Student: The target is the UPF0033 domain-containing protein from Rickettsiales bacterium: MKSFNFIGLKCHLPVLKANKILKNDQENKIFEFLCDDATAPTDFQNLAKNLNNISIEIIDKKGFYKILVKKD

The starting nanobody, numbered sequentially, is: EVQLVESGGGLVQPGGSLRLSCAASGFPLRLALVAWFRQAPGKEREGVSGILPNQGETYYADSVKGRFTISSDNAKNTVYLQMNSLRPEDTAVYYCARQRYYKPQWDTVSNYDYWGKGTLVTVSS

Modelled complex:
């Protein structure tokens, strides 16, 4: 599992950076993204709708989100 | 610990109404895809309705559209299924379920990891 701290990134930046990471990493299957952008849960769910090969767990940590992504 | 507890089942006449409740604990409903499934005797479990509150999305099987309404109360962490114009073919055990890992296919049984024990709905004269 790889973990990325995106706290402080806004304006949909967490999901944009995550998408690039997921496309470029062909070894790891499980990723963690820490995000405090209020749109991040919706953005990552939309990413799952578009990609079809990932699944998303969103954990609210009261001040930020921990978003777990599993690649097929 | 994630738990889902269904209630509100019972015996009702055709054309009648029931409201099912799914009390959730261990996760916030706002960010979760939660769905109702049902299983009639001798049949496979099938999707009935689903809700994803943060997206403002609700889903319905064709057989229940216009008769059933799904909703949530995030403060009570509870999902409701209002079932109107009930028919004998709606007779089943109704299950509340949650995907741990969100996938867009709301009605695929294998995508759901957490299940309630079910509540029986019987529609009969």
């Amino acid at each position: 599992m790889k973990s990325f701290n995106f706290i402080g990134l806004k304006c949909h930046l967490p999901v944009l950076k995550a998408n690039k990471i997921l496309k470029n990493d062909q070894e790891n299957k499980i990723f963690e993204f820490l995000c405090d952008d209020a749109t991040a849960p919706t953005d990552f769910q939309n990413l799952a709708k578009n990609l079809n090969n990932i699944s998303i767990e969103i954990i609210d940590k009261k001040g930020f989100y921990k978003i777990l992504v599993k690649k097929d | 610990e994630v738990q889902l507890v269904e209630s509100g089942g019972g015996l009702v006449q055709p054309g009648g109404s029931l409201r099912l409740s799914c009390a959730a604990s261990g996760f916030p409903l706002r960010l979760a895809l939660v769905a109702w499934f049902r299983q009639a005797p001798g049949k496979e479990r099938e999707g009935v309705s689903g809700i994803l509150p943060n997206q403002g999305e609700t889903y319905y099987a064709d057989s229940v559209k216009g008769r059933f309404t799904i909703s949530s109360d995030n403060a009570k962490n509870t999902v409701y299924l209002q079932m109107n114009s009930l028919r004998p073919e709606d007779t089943a055990v109704y299950y509340c379920a949650r995907q741990r890992y969100y996938k867009p296919q709301w009605d695929t049984v294998s995508n759901y990891d957490y299940w309630g024990k079910g509540t029986l709905v019987t529609v009969s004269s």

Tutor: Every structure and binding outcome here is computed, and none has been measured.

Student: The binder's L52, in CDR2, rests against target Q45, and its K103, in CDR3, against target S55. True or false: L52S+K103R strengthens predicted binding.

Tutor: False; it gets much weaker. The candidate has no reliable pose, so its contacts are unknown. Serine may be too small and polar to replace leucine, but this pair cannot separate the two mutations.

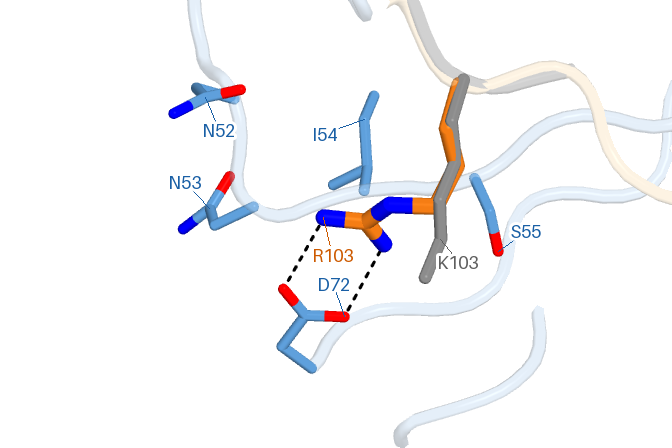
K103R beside target I54, S55 and D72, with the old side chain gray, the new one orange and target residues blue. Only one of the repeated predictions is pictured each time, with dashes for its possible hydrogen bonds; the description keeps to bonds found in a majority of the models.

Student: In CDR3, R100 forms a salt bridge with target E57, and Y101 lies across target S55, I56, E57 and K70. Say we engineer R100F+Y101F. Gain, loss, or no real change in predicted binding?

Tutor: A large loss. F100 only grazes target E57, while F101 keeps the tyrosine's contacts except K70. Losing the charge pair is a plausible cause, though neither mutation is isolated.

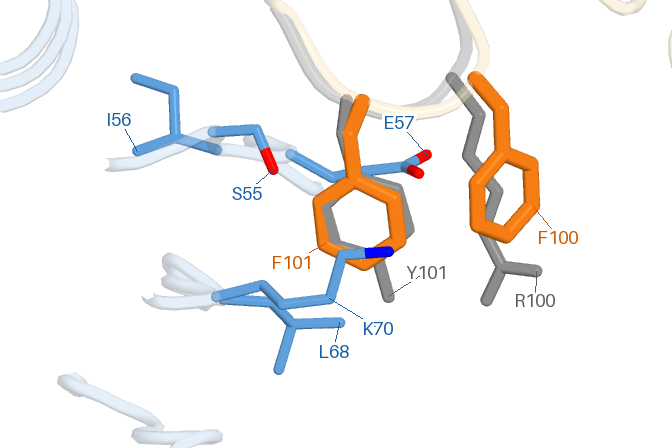
R100F+Y101F with target S55, I56, E57 and K70.

Student: Take K103R alone, where the lysine touches target S55. Does its predicted binding retain, exceed, or fall short of the starting design's?

Tutor: It exceeds it, and this becomes the current lead. R103 still touches S55 and adds a salt bridge to target D72, probably through arginine's longer reach. Binder Q105 gains a hydrogen bond to target N52, although binder R30 loses one to target Y65. This also points to L52S as the trouble in the earlier pair.

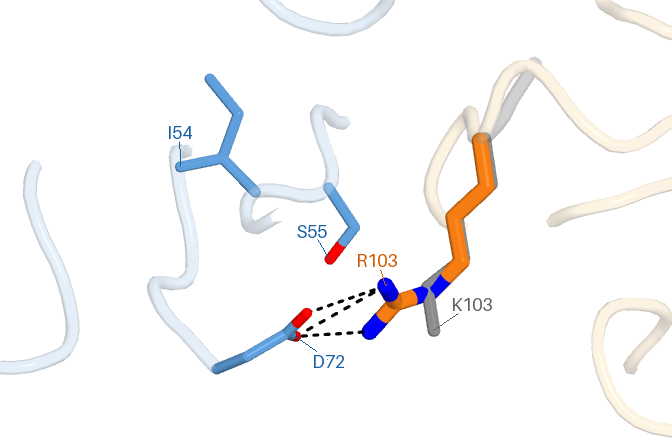
K103R with target I54, S55 and D72.

Student: In CDR1, L31 touches target P41, and its backbone hydrogen-bonds to target Q45. R103 has that bridge to D72. True or false: L31I+R103A improves predicted binding.

Tutor: False; it drops sharply. I31 keeps both contacts and adds target I58, but A103 has no stable contact. The missing salt bridge likely matters, though the isoleucine may cost something too.

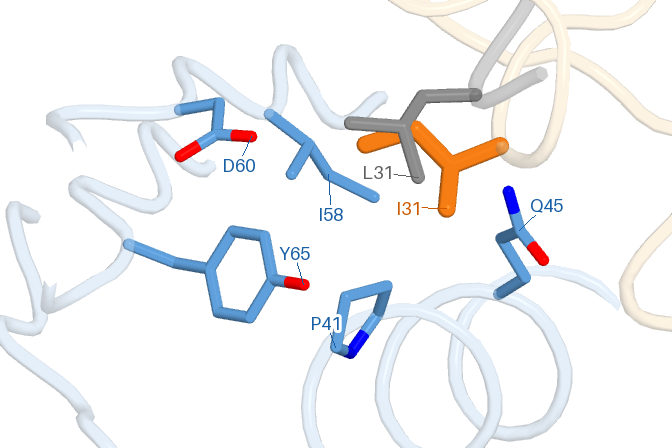
L31I with target P41, Q45 and I58.

Student: Suppose we make L31D+P104L, changing that leucine by target P41 and the CDR3 proline against target A48 and K49. Predicted gain, loss, or no real change?

Tutor: A large loss, with no dependable pose. Aspartate would bring charge to a largely nonpolar patch, and removing proline could loosen the loop. Either might be responsible.

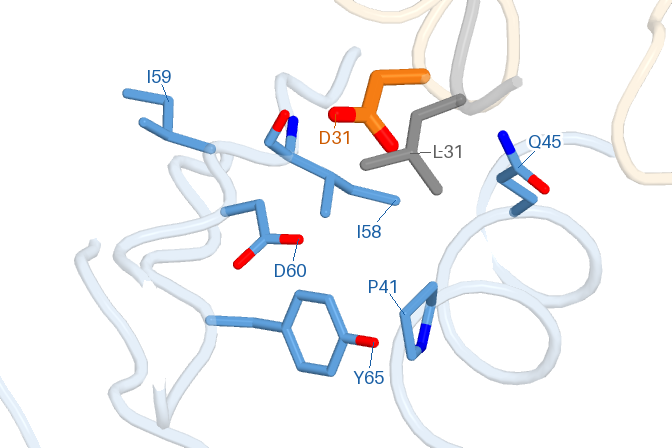
L31D with target P41, I58, D60 and Y65.

Student: Binder Q55, in CDR2, hydrogen-bonds to T42, Q45 and N46 on the target helix, and Y101 covers target S55, I56, E57 and K70. How does Q55L+Y101F compare with the current lead?

Tutor: It is predicted to exceed it, and both mutations carry forward. L55 trades the hydrogen bonds for nonpolar contact with T42 and Q45, and F101 keeps all the tyrosine's partners. Binder L31 also gains target I58, and binder Y102 regains side-chain contact with target I56. Exposed hydrogen bonds compete with water, so covering surface may be worth more, but the credit belongs to the pair.

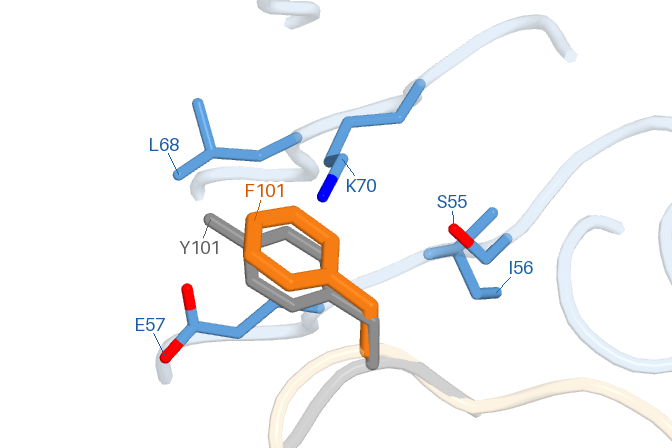
Y101F with target S55, I56, E57 and K70.

Student: Neither P28 in CDR1 nor N111 in CDR3 has a lasting target contact. True or false: P28T+N111L strengthens predicted binding.

Tutor: True, and this is now the current lead. T28 merely brushes target D60 and L111 makes no steady contact, so their own contacts don't explain it. Elsewhere, binder L31 meets target Y65, binder R98 forms a salt bridge with target E57, and binder R103 hydrogen-bonds to the backbone of target N52. The loops may be settling differently.

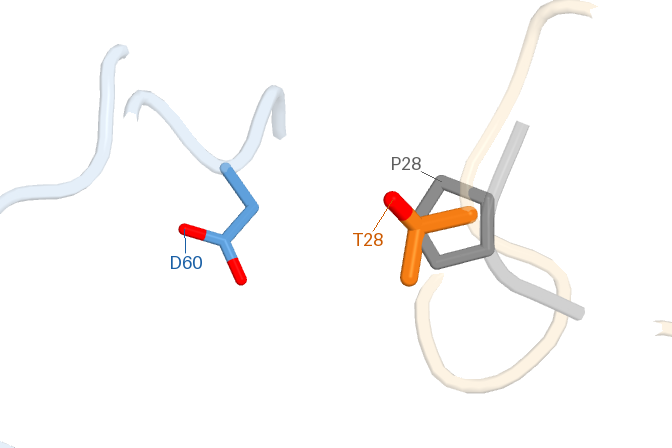
P28T near target D60.

Student: Binder F101 lies over the target strand at S55, I56 and E57, and reaches K70. Say we introduce F101H. Gain, loss, or no real change?

Tutor: A predicted loss. H101 touches the same residues, so the contacts alone give no reason. A smaller, more polar ring probably covers this surface less well and costs more to take out of water.

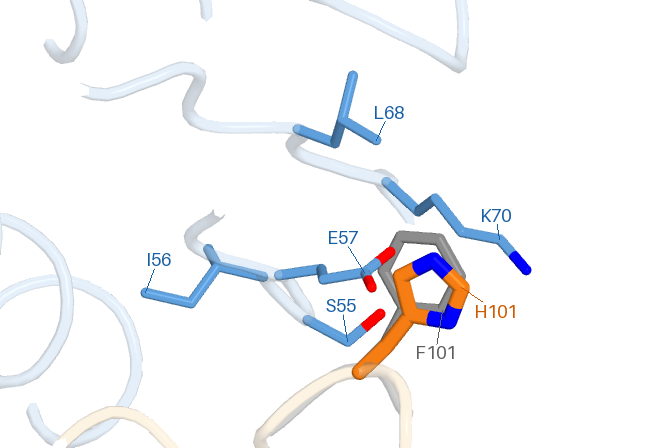
F101H with target S55, I56, E57 and K70.

Student: Next to F101 and its strand contacts, binder Y102 touches target Q45, A48, K49 and I56, and pairs backbone to backbone with I56. Does F101I+Y102V retain, exceed, or fall short of the current lead?

Tutor: Its predicted binding falls far short. I101 touches only target S55, V102 keeps only the backbone bond, and binder R98 loses its salt bridge. These shorter, branched side chains apparently cannot fill the space the rings occupy along helix and strand.

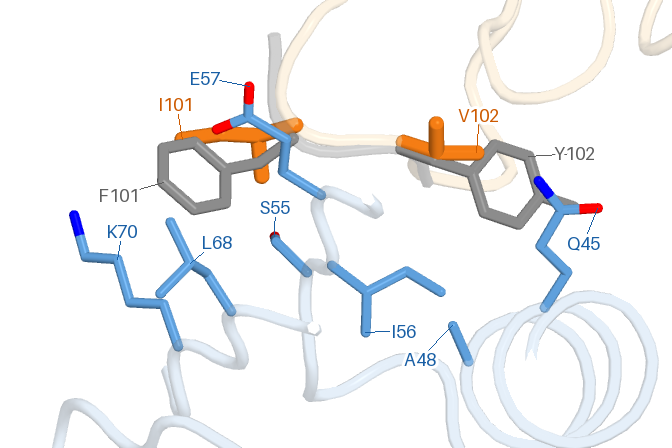
F101I+Y102V with target Q45, A48, S55, I56 and E57.

Student: Binder L31 now nestles against target P41, I58 and Y65. True or false: L31I alone strengthens predicted binding.

Tutor: False; it weakens. I31 keeps I58 and the backbone bond to target Q45 but loses P41 and Y65. Binder R30 regains its bond to Y65, yet the R98 bridge goes. Isoleucine branches closer to the backbone, so shape seems to matter as well as hydrophobicity.

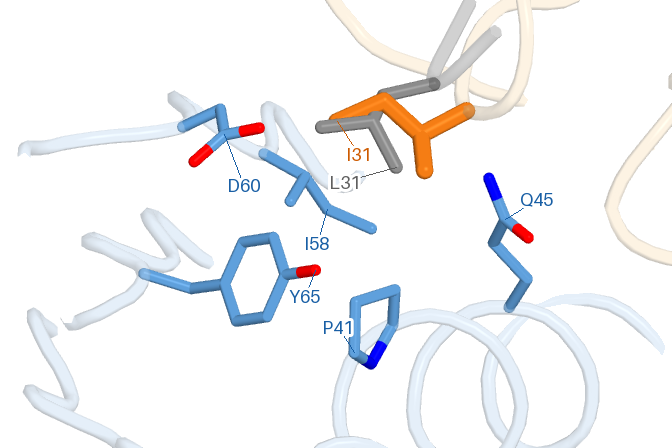
L31I with target P41, Q45, I58 and Y65.

Student: Binder N54, in CDR2, hydrogen-bonds to target T42 and Q45, and binder R100 pairs with target E57. What if we engineer N54D+R100Y: gain, loss, or no real change?

Tutor: A large predicted loss, and the candidate cannot be placed with confidence. Aspartate lacks asparagine's side-chain hydrogen-bond donor, and tyrosine lacks arginine's charge. Both could hurt, and together they make the binder more negative near an acidic target residue.

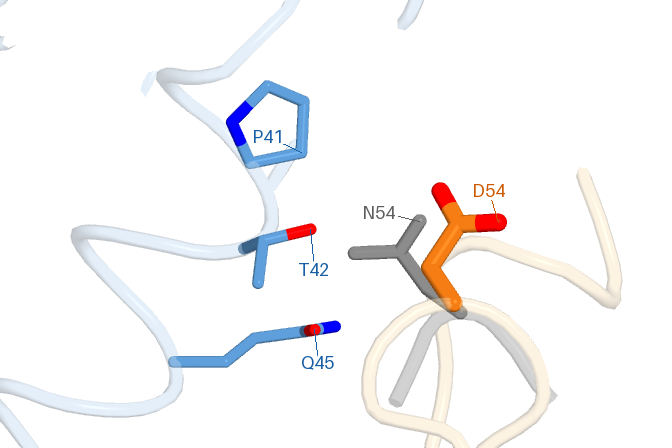
N54D with target P41, T42 and Q45.

Student: The binder's own E57, in CDR2, forms a salt bridge with target K49, while its R98, in CDR3, forms one with the target's E57. Where does E57M+R98P stand against the current lead?

Tutor: It falls short in the prediction. M57 leans on K49 without a charge to pair, and P98 makes no stable contact. Giving up both bridges is the likely cost, and proline may also distort the base of CDR3.

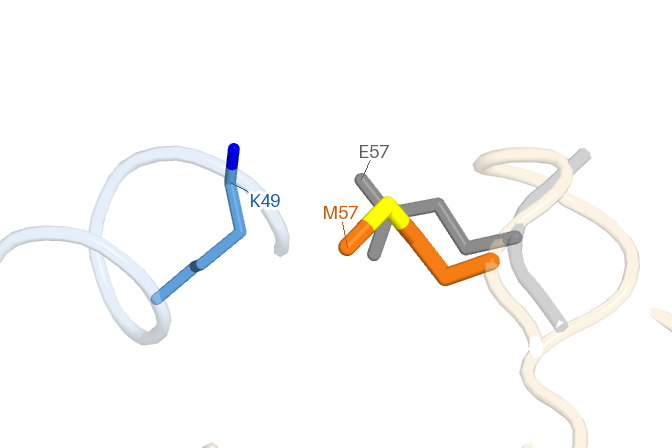
E57M beside target K49.

Student: Binder R30, in CDR1, only skims target D60 and Y65, while Y102 sits between the target helix and I56. True or false: R30Y+Y102Q improves predicted binding.

Tutor: False; it gets weaker. Y30 finds no steady partner. Q102 keeps the backbone bond and hydrogen-bonds to target Q45, but loses the ring's packing against Q45, A48, K49 and I56. Binder L52 and Q105 lose their contacts too. A new hydrogen bond seems a poor exchange for the ring, though R30Y may contribute.

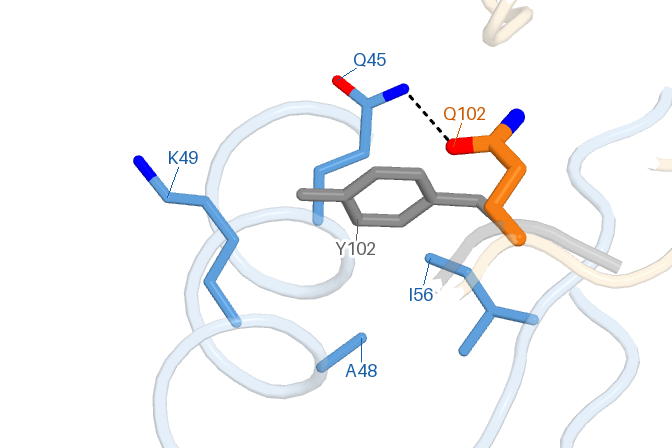
Y102Q with target Q45, A48, K49 and I56.

Student: Say we make R100H+Y102Q, replacing the arginine paired with target E57 along with that same tyrosine. Predicted gain, loss, or no real change?

Tutor: Loss. H100 touches and hydrogen-bonds to target E57, but histidine is mostly neutral and the salt bridge is gone. Q102 again bonds to target Q45 without the ring's packing. Both glutamine candidates are predicted weaker, which suggests that position prefers an aromatic, though neither isolates it.

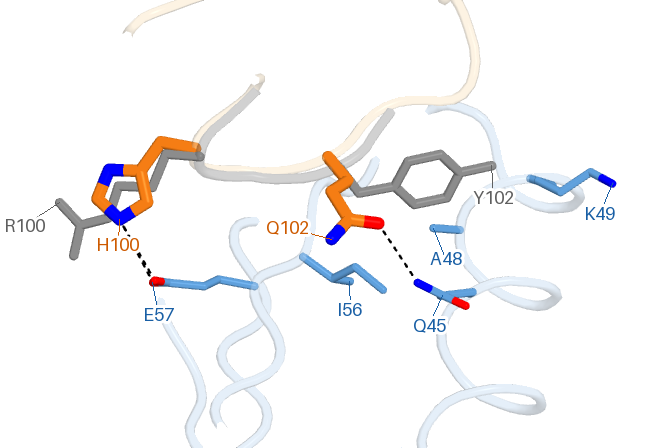
R100H+Y102Q with target Q45, A48, K49, I56 and E57.

Student: Binder R103 engages target N52, S55 and D72, and P104 rests on target K49. Does R103H+P104L retain, exceed, or fall short of the current lead's predicted binding?

Tutor: It falls short. L104 still touches K49, but H103 keeps only S55, and binder Q105 loses its bond to target N52. Histidine probably lacks the reach and charge for D72, and the loop may also miss proline's rigidity.

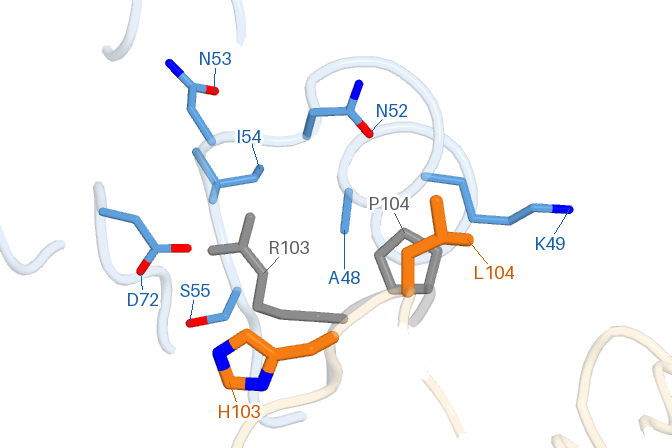
R103H+P104L with target K49, N52, S55 and D72.

Student: Binder L55 lies against target T42 and Q45, and P104 against target K49. True or false: L55Y+P104Y strengthens predicted binding.

Tutor: False; it weakens. Yet Y55 adds target N46 and K49, hydrogen-bonding to N46, and Y104 keeps K49. The new residues' contacts don't explain the result. Binder Q105 again loses its bond to target N52, so replacing the proline may unsettle that part of CDR3.

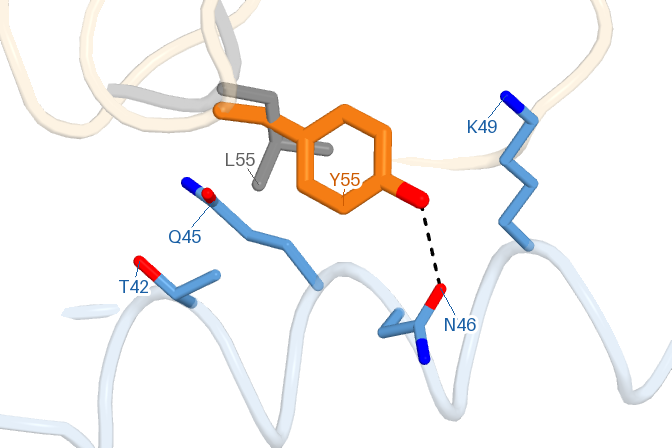
L55Y with target T42, Q45, N46 and K49.

Student: Binder F101 covers target S55, I56, E57 and K70, and R103 holds target N52, S55 and D72. Suppose we engineer F101I+R103L. Gain, loss, or no real change?

Tutor: A large predicted loss. I101 moves to target Q45 and I56, taking up a backbone bond with I56, while L103 lands on target K49. Binder Y102 loses target Q45 and A48. CDR3 appears to slip out of register, perhaps because both the ring and the D72 bridge are missing.

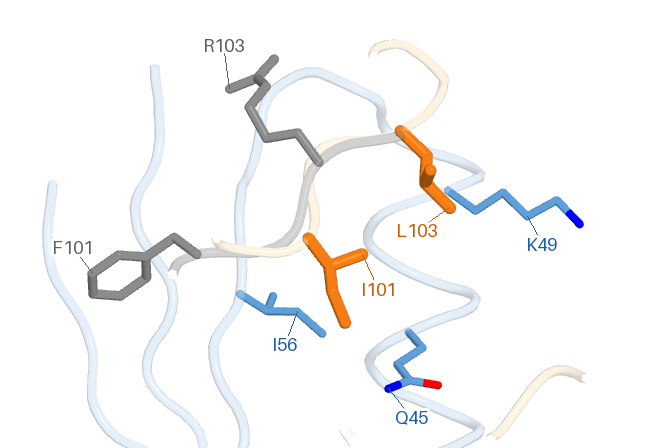
F101I+R103L with target Q45, K49 and I56, with the old binder superimposed on the new pose.

Student: Which design is best overall?

Tutor: The one carrying P28T+Q55L+Y101F+K103R+N111L. It is predicted to bind far better than the start, with a confidently modelled interface. Its sequence is: EVQLVESGGGLVQPGGSLRLSCAASGFTLRLALVAWFRQAPGKEREGVSGILPNLGETYYADSVKGRFTISSDNAKNTVYLQMNSLRPEDTAVYYCARQRFYRPQWDTVSLYDYWGKGTLVTVSS

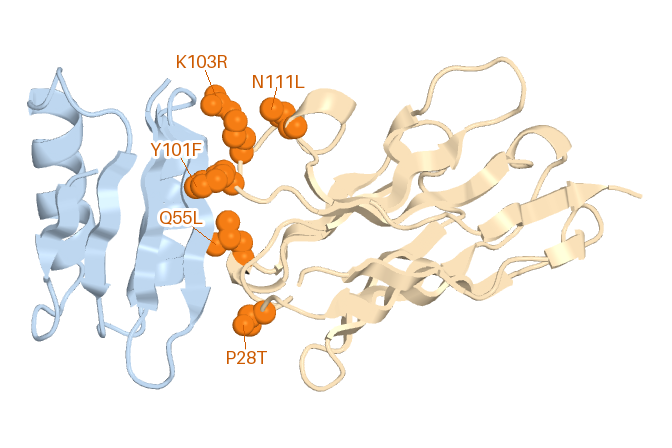
The whole complex, with the target pale blue, the binder pale orange and side chains that differ from the start as orange spheres.

Student: So what does this target want from a binder?

Tutor: The predictions favor aromatics at the center: phenylalanine at binder position 101 over the target strand, and tyrosine at 102 against the helix, its backbone paired with target I56. Around them, they favor complementary charges: arginine at 103 for target D72, arginines at 98 and 100 for target E57, and glutamate at binder position 57 for target K49.

They also favor leucine at binder position 31 against target P41, I58 and Y65, leucines at 52 and 55 and asparagine at 54 along the target helix, and proline at 104. T28 and L111 come as a pair whose benefit seems indirect.

They argue against shrinking the central rings or making them more polar, removing salt bridges, and putting isoleucine or an acid at 31. Much of this rests on paired mutations; only the preferences for R103 over lysine, F101 over histidine and L31 over isoleucine are isolated.